Q: The target is an Actinomycetes protein annotated as polyketide cyclase / dehydrase and lipid transport.

Target sequence: MGVTSIQVADEVFVAAAPPSAAAVIGDPANWRKWWPDLRLAVTEDRGEQGVRWRVEGPVSGTMEIWNEAVLDGFVLHYFLHAEPTGPLPEDARARADVLAEVNKQRRVTGKDVSFEVKRLLEDGRVIGGPAAGHEAAAPGRDASAAGTR

Starting minibinder: GVMRLFKKDPELFALLREFQSAVESFQEKLENITLEEFAQFLKELFSLAEQMIDIARSKMPEEDAAEVTEYVLMDLFDGISSPYRRQ

Folding the sequences together gives this model.
Amino acid sequence: MGVTSIQVADEVFVAAAPPSAAAVIGDPANWRKWWPDLRLAVTEDRGEQGVRWRVEGPVSGTMEIWNEAVLDGFVLHYFLHAEPTGPLPEDARARADVLAEVNKQRRVTGKDVSFEVKRLLEDGRVIGGPAAGHEAAAPGRDASAAGTR
Amino acid sequence: GVMRLFKKDPELFALLREFQSAVESFQEKLENITLEEFAQFLKELFSLAEQMIDIARSKMPEEDAAEVTEYVLMDLFDGISSPYRRQ
Repeated sequence: MGVTSIQVADEVFVAAAPPSAAAVIGDPANWRKWWPDLRLAVTEDRGEQGVRWRVEGPVSGTMEIWNEAVLDGFVLHYFLHAEPTGPLPEDARARADVLAEVNKQRRVTGKDVSFEVKRLLEDGRVIGGPAAGHEAAAPGRDASAAGTR
Repeated sequence: GVMRLFKKDPELFALLREFQSAVESFQEKLENITLEEFAQFLKELFSLAEQMIDIARSKMPEEDAAEVTEYVLMDLFDGISSPYRRQ
């Protein structure tokens, strides 16, 4: 894939079983809520491992959520590679400023969605469990799970 | 990505988990938070960020520690500014 003007890559840890992710991340009603300005077409549905989309709207390109099983949960990787679809200034400096602002907006939106997924999935775990008030430190046990892709 | 560095150090990864959970909790409570509670949450977030940066600086080559530091600061600013950016 060539280099795009808009590039976002971010990671959030979700303390929930990876199978629980598919129902939240794969639900189009959630996508409309998360990205109301985008039209998404699924290009690959990998269930609990994530989804890839073709994106149209104010930006055009590809978007992906990839879940990497780690310890007792997973790392949610968010990617967006896109171009703005609206007019850009002809002046190089002005164009760079607009692109930087679009990048910032898409990055913050992606982070917001990633934390919303974290909230939804962690909220659904057994209450009285310790995750909110007692986050057990990972003692380094079985950290090698990240090596299996 | 930077997650490769966090996964190599269980102490650092545990702090990342705690930090991201604290950011989530902060965002959930913002609508009903007093000024004093807000200040306390900020102190906690900055303390966790500082701990991660210190561990990275002590345990990693300078280039890797800088990568971790940049990620932690970006994650902190993005997490804090999201509630204030909402229209």

A: All structures and binding outcomes here are predicted from modeled complexes, not measured.

Q: Binder Arg17, in helix 2, rests on target Phe13 and forms a salt bridge with Asp72. If the binder carried R17F, would binding get stronger?

A: No, it is predicted to weaken. No reliable pose emerges, but a ring probably cannot replace arginine's flexible reach and charge. The start remains the running best.

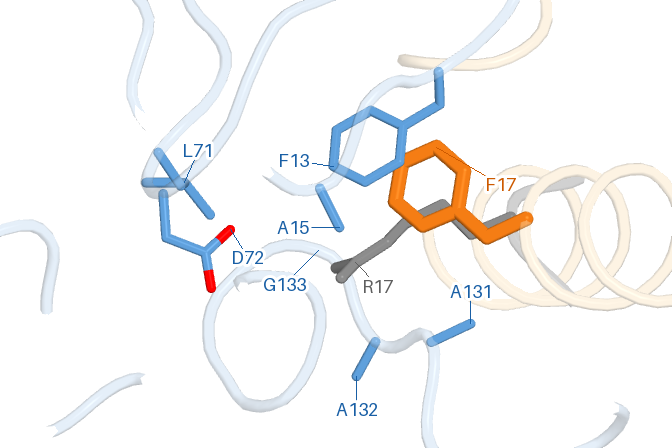
R17F near target Phe13, Leu71 and Asp72, with the old side chain gray, the new one orange and target residues blue. The close-ups each come from a single predicted structure, whose polar contacts are dashed; the description keeps to bonds found in a majority of the models.

Q: Consider Q27R+M74Q. Binder Gln27, in helix 2, grazes target Phe115, and Met74, in helix 4, lies against target Arg107. Does this raise, lower or preserve binding?

A: It raises predicted binding and becomes the running best. Arg27 packs against target Phe115 and pairs with Asp112, which loses its hydrogen bond to binder Ser82. Gln74 only brushes target Arg107. The new salt bridge plausibly helps, though neither edit is isolated.

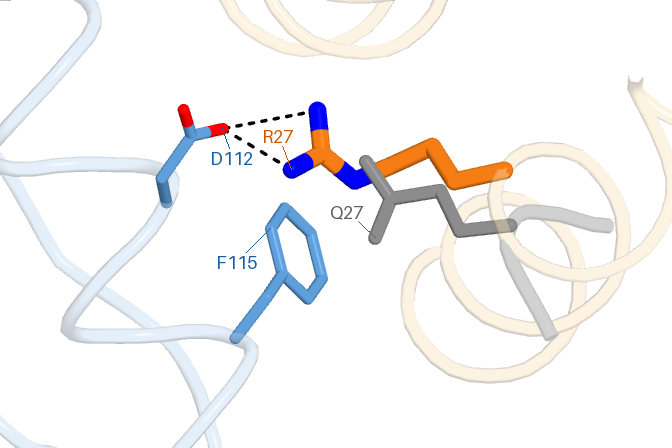
Q27R beside target Asp112 and Phe115.

Q: E24K+R27H changes that arginine and binder Glu24, also in helix 2. Glu24 touches target Phe115, Lys118 and Arg119, hydrogen-bonds to Arg119's backbone and sits near Glu122. What happens to binding?

A: Predicted binding drops sharply, with no dependable pose, so the pair is discarded. Lysine may be repelled by the target's basic residues, while histidine, shorter and mostly neutral, may forfeit the salt bridge.

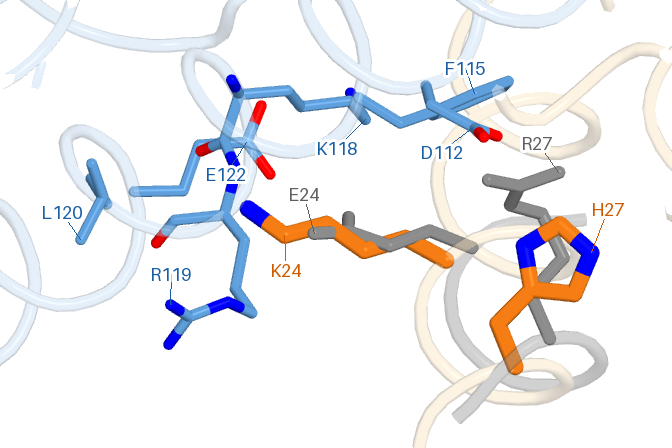
E24K+R27H overlaid on the earlier pose, near target Asp112, Phe115, Lys118 and Arg119.

Q: Binder Lys7, in helix 1, pairs with target Glu68 and touches Val70, while Arg17 still meets target Phe13 and Asp72. Is K7V+R17D harmful or helpful?

A: Very harmful, apparently: predicted binding falls far, and the running best stands. The model finds no convincing placement. Both edits remove positive charges paired with target acids, a likely cause.

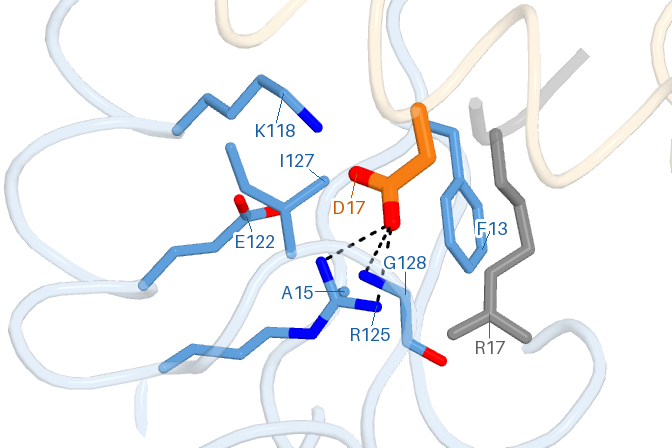
R17D near target Phe13, Lys118 and Arg125.

Q: Say what E24A does to the interaction. It trims the binder glutamate lying along target Phe115, Lys118 and Arg119, near Glu122.

A: It greatly tightens the predicted interaction and is carried forward. Ala24 still touches target Phe115 and Lys118. Escaping repulsion from Glu122, and fitting a small, helix-favoring residue here, seem to outweigh the lost hydrogen bond, even though binder Glu28 now nears target Asp123.

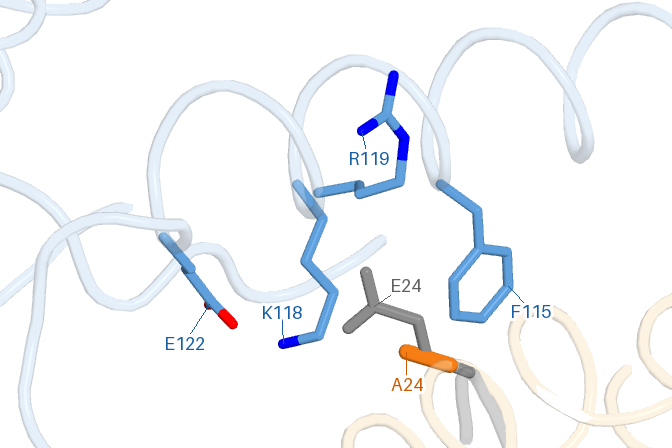
E24A among target Phe115, Lys118, Arg119 and Glu122.

Q: Binder Arg27 pairs with target Asp112 and touches Phe115. Binder Asp75, in helix 4, pairs with target Lys111 near Asp10. If we make R27F+D75N, do we lose affinity?

A: Yes, predicted affinity falls steeply, so neither edit stays. Phe27 keeps contact with target Phe115, and Asn75 hydrogen-bonds to Lys111, but both salt bridges disappear. These neutral contacts appear to be poor substitutes.

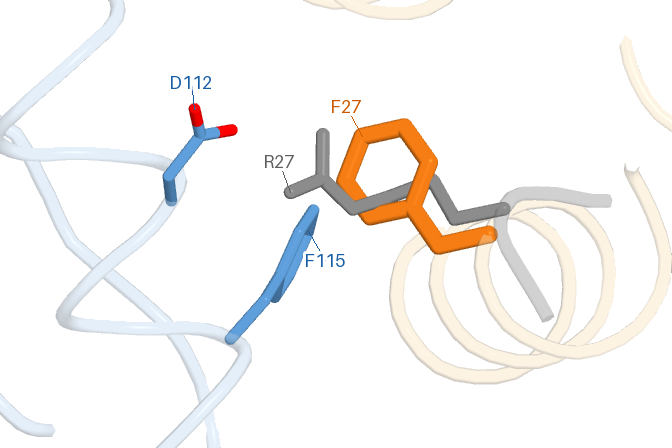
R27F beside target Asp112 and Phe115.

Q: Binder Phe77, in helix 4, has no lasting target contact, whereas Asp75 pairs with target Lys111. With D75V+F77M, would binding get stronger?

A: No, it is predicted to weaken greatly, without a trustworthy pose, and the pair is dropped. Valine cannot complement the lysine's charge, and replacing Phe77 might disturb the binder's own packing.

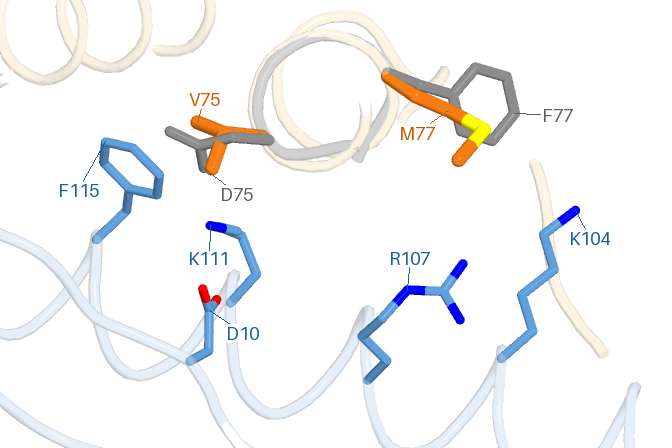
D75V+F77M overlaid on the earlier pose, near target Asp10, Arg107 and Lys111.

Q: Consider K7A+E28Q. Binder Lys7 pairs with target Glu68, and Glu28, in helix 2, rests on target Arg119 near Asp123. Is binding raised, lowered or preserved?

A: Lowered considerably, in the prediction, leaving the running best unchanged. Gln28 still touches target Arg119, but Ala7 loses contact. The binder shifts: its Met3 gains a backbone hydrogen bond to target Glu11, while its Gln20 loses one. Lys7 may help hold the pose, though both edits could contribute.

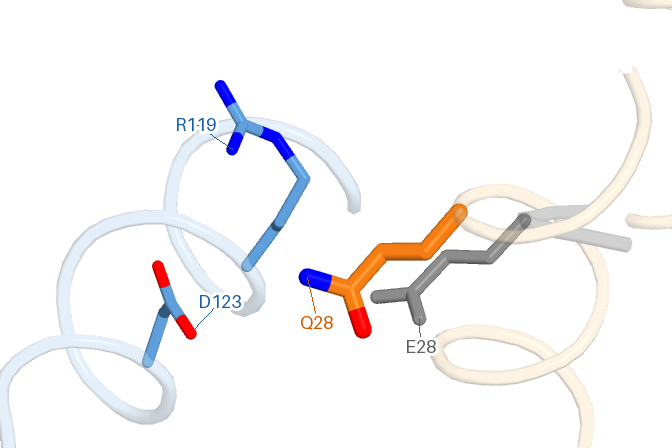
E28Q near target Arg119 and Asp123.

Q: D75Y+D78Q replaces two binder acids in helix 4. Asp75 pairs with target Lys111, and Asp78 pairs with Arg107 while touching Val108 and Lys111. What happens to binding?

A: Expected binding decreases drastically, and the pair is set aside. No pose is well supported, but this basic patch of the target probably needs negative partners.

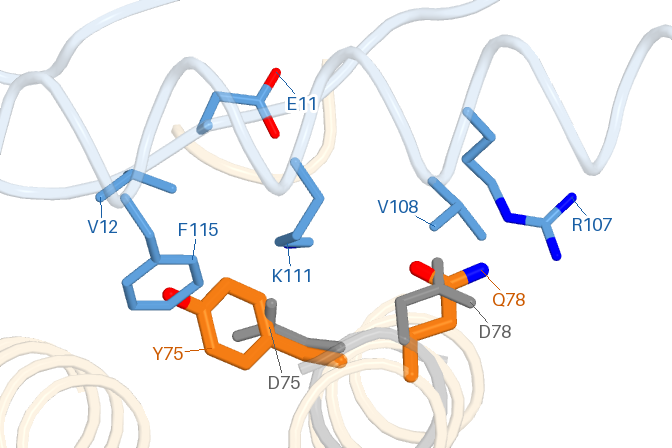
D75Y+D78Q overlaid on the earlier pose, near target Arg107, Val108 and Lys111.

Q: In helix 4, binder Tyr71 hydrogen-bonds to target Asp10 and the Glu11 backbone, while Tyr84 makes no consistent contact. Is Y71F+Y84F harmful or helpful?

A: Very helpful, by prediction, and it becomes the running best. Phe71 lies against target Glu11, Phe84 stays off the interface, and binder Arg17 loses its bridge to target Asp72. The contacts don't explain the gain. Shedding a hydroxyl might make a ring easier to bury, but either edit could be responsible.

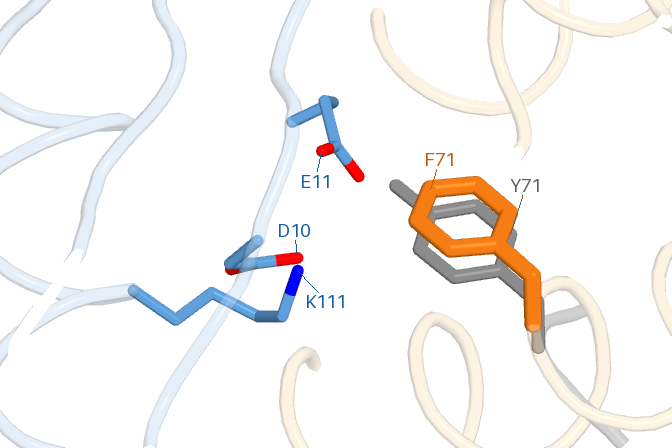
Y71F near target Asp10, Glu11 and Lys111.

Q: Further along helix 4, binder Ser82 again hydrogen-bonds to target Asp112, and Arg85 touches target Val108. Say what S82Y+R85Y does to the interaction.

A: It loosens the modeled interaction substantially and is not kept. Tyr82 touches target Asp112 without the hydrogen bond, while Tyr85 contacts Val108 and hydrogen-bonds to Lys104. Binder Arg17 trades target Leu71 for Asp72. The bulky rings may seat the helix less well.

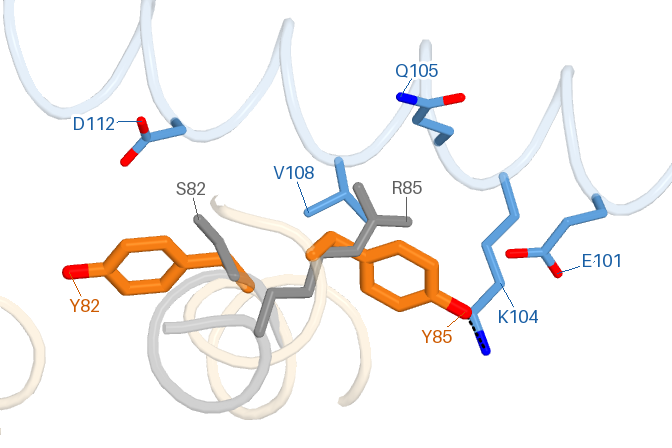
S82Y+R85Y near target Lys104, Val108 and Asp112, with the old binder overlaid on the new pose.

Q: If we make R85Y alone, replacing the binder arginine on target Val108, do we lose affinity?

A: Yes, predicted affinity falls heavily, so Arg85 stays. The binder docks differently, with Tyr85 against target Phe79. This edit suffices for a large loss, perhaps because arginine suits the original site better.

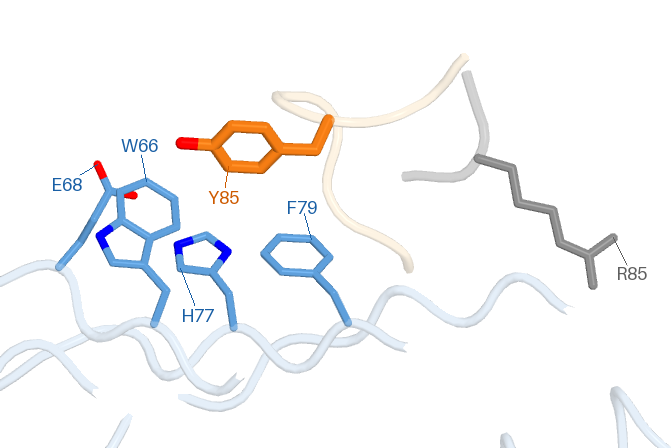
R85Y near target His77 and Phe79, with the old binder overlaid on the new pose.

Q: Binder Arg27 meets target Asp112 and Phe115, and Glu28 lies on target Arg119 near Asp123. Would R27K+E28F make binding stronger?

A: No, it is computed to be much weaker and is dropped. Lys27 keeps the salt bridge and Phe115 contact, and Phe28 touches target Glu116 and Arg119. Yet the pose shifts, parting binder Met3 from target His77 and binder Arg17 from target Leu71. Charge at 27 is apparently not enough: arginine's shape or the acid at 28 may matter.

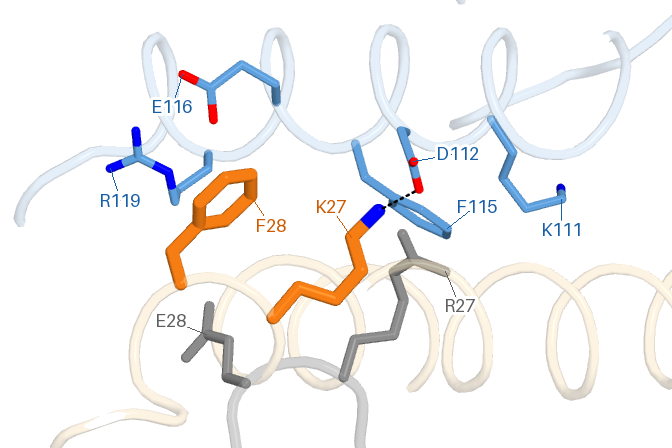
R27K+E28F near target Asp112, Phe115, Glu116 and Arg119.

Q: Consider A14K+R85Y. Binder Ala14, in helix 2, has no stable target contact, and Arg85 touches target Val108. Does this raise, lower or preserve binding?

A: It lowers predicted binding markedly, and the running best holds. Lys14 finds no partner, the pose moves, and Tyr85 only skims target Phe79. R85Y alone could account for the loss.

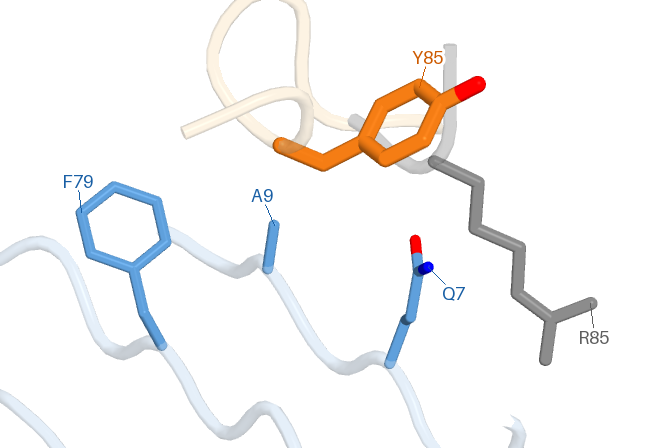
R85Y near target Ala9 and Phe79, with the old binder overlaid on the new pose.

Q: F71H+S82A changes the binder ring on target Glu11 and the serine bonded to target Asp112. What happens to binding?

A: Predicted binding stays about the same, and the edits are not adopted. His71 touches target Glu11 and hydrogen-bonds to its backbone, while Ala82 grazes Val108 and Asp112. Binder Met3 and Asp78 lose some packing. Either both positions tolerate these swaps or the effects cancel.

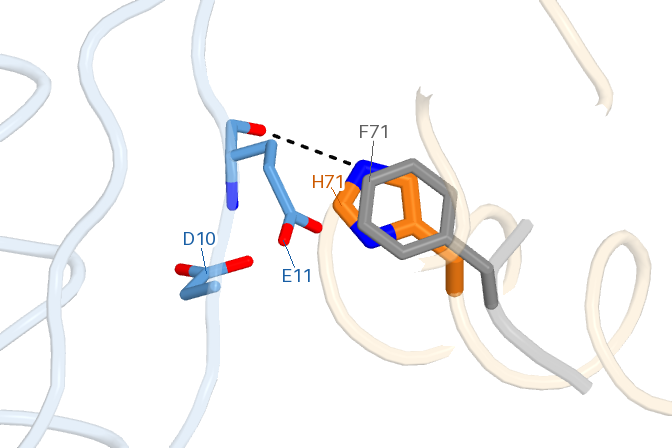
F71H beside target Asp10 and Glu11.

Q: Binder Arg17 now rests on target Phe13 and Leu71. Is R17D harmful or helpful?

A: Harmful, according to the prediction, so Arg17 stays. Asp17 keeps target Phe13 and pairs with Lys118 and Arg125, but loses Leu71 and approaches the like-charged Glu122. Binder Ser21 and Arg85 also gain contacts. Extra salt bridges apparently don't make up for arginine's fit.

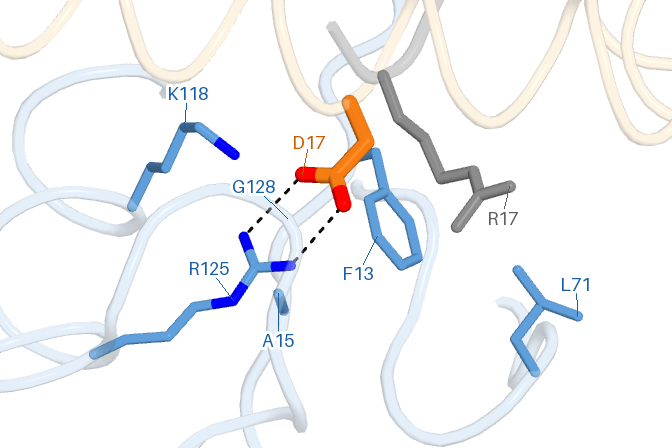
R17D near target Phe13, Leu71, Lys118 and Arg125.

Q: Which design is best overall?

A: The one carrying E24A+Q27R+Y71F+M74Q+Y84F, predicted to bind far better than the start, with a confidently modeled interface.

Its sequence: GVMRLFKKDPELFALLREFQSAVASFREKLENITLEEFAQFLKELFSLAEQMIDIARSKMPEEDAAEVTEFVLQDLFDGISSPFRRQ

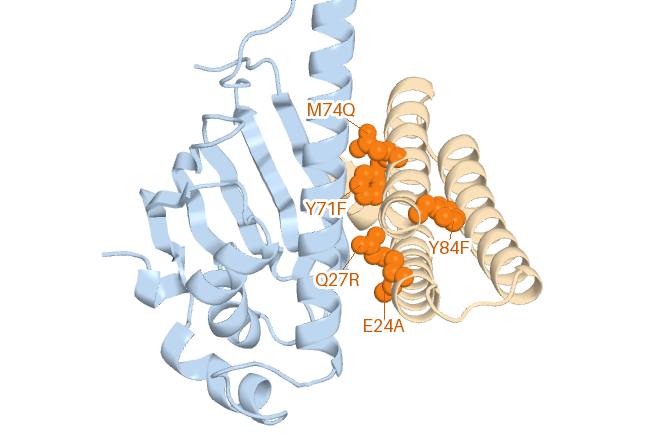
The final complex, with the target pale blue, the binder pale orange and the changed side chains as orange spheres.

Q: What does this target want from a binder?

A: The predictions favor nonpolar contact around two target phenylalanines. Binder Phe13 and Arg17 cover target Phe13 and Leu71, while binder Gln20, Val23, Ala24 and Arg27 gather around target Phe115. Gln20 also hydrogen-bonds to the backbone of the target's strand, where binder Met3 and Phe71 touch Glu11. Alanine is favored over glutamate at 24, and phenylalanine, or perhaps histidine, suits 71.

They also favor matched charges: binder Lys7 with target Glu68, binder Arg27 with target Asp112, and binder Asp75 and Asp78 with target Lys111 and Arg107. Support for these comes from paired edits, so their individual weights are uncertain. Avoid neutralizing them, and be wary of replacing Glu28. The clearest warnings, from single edits, are against phenylalanine or aspartate at binder position 17 and tyrosine at 85.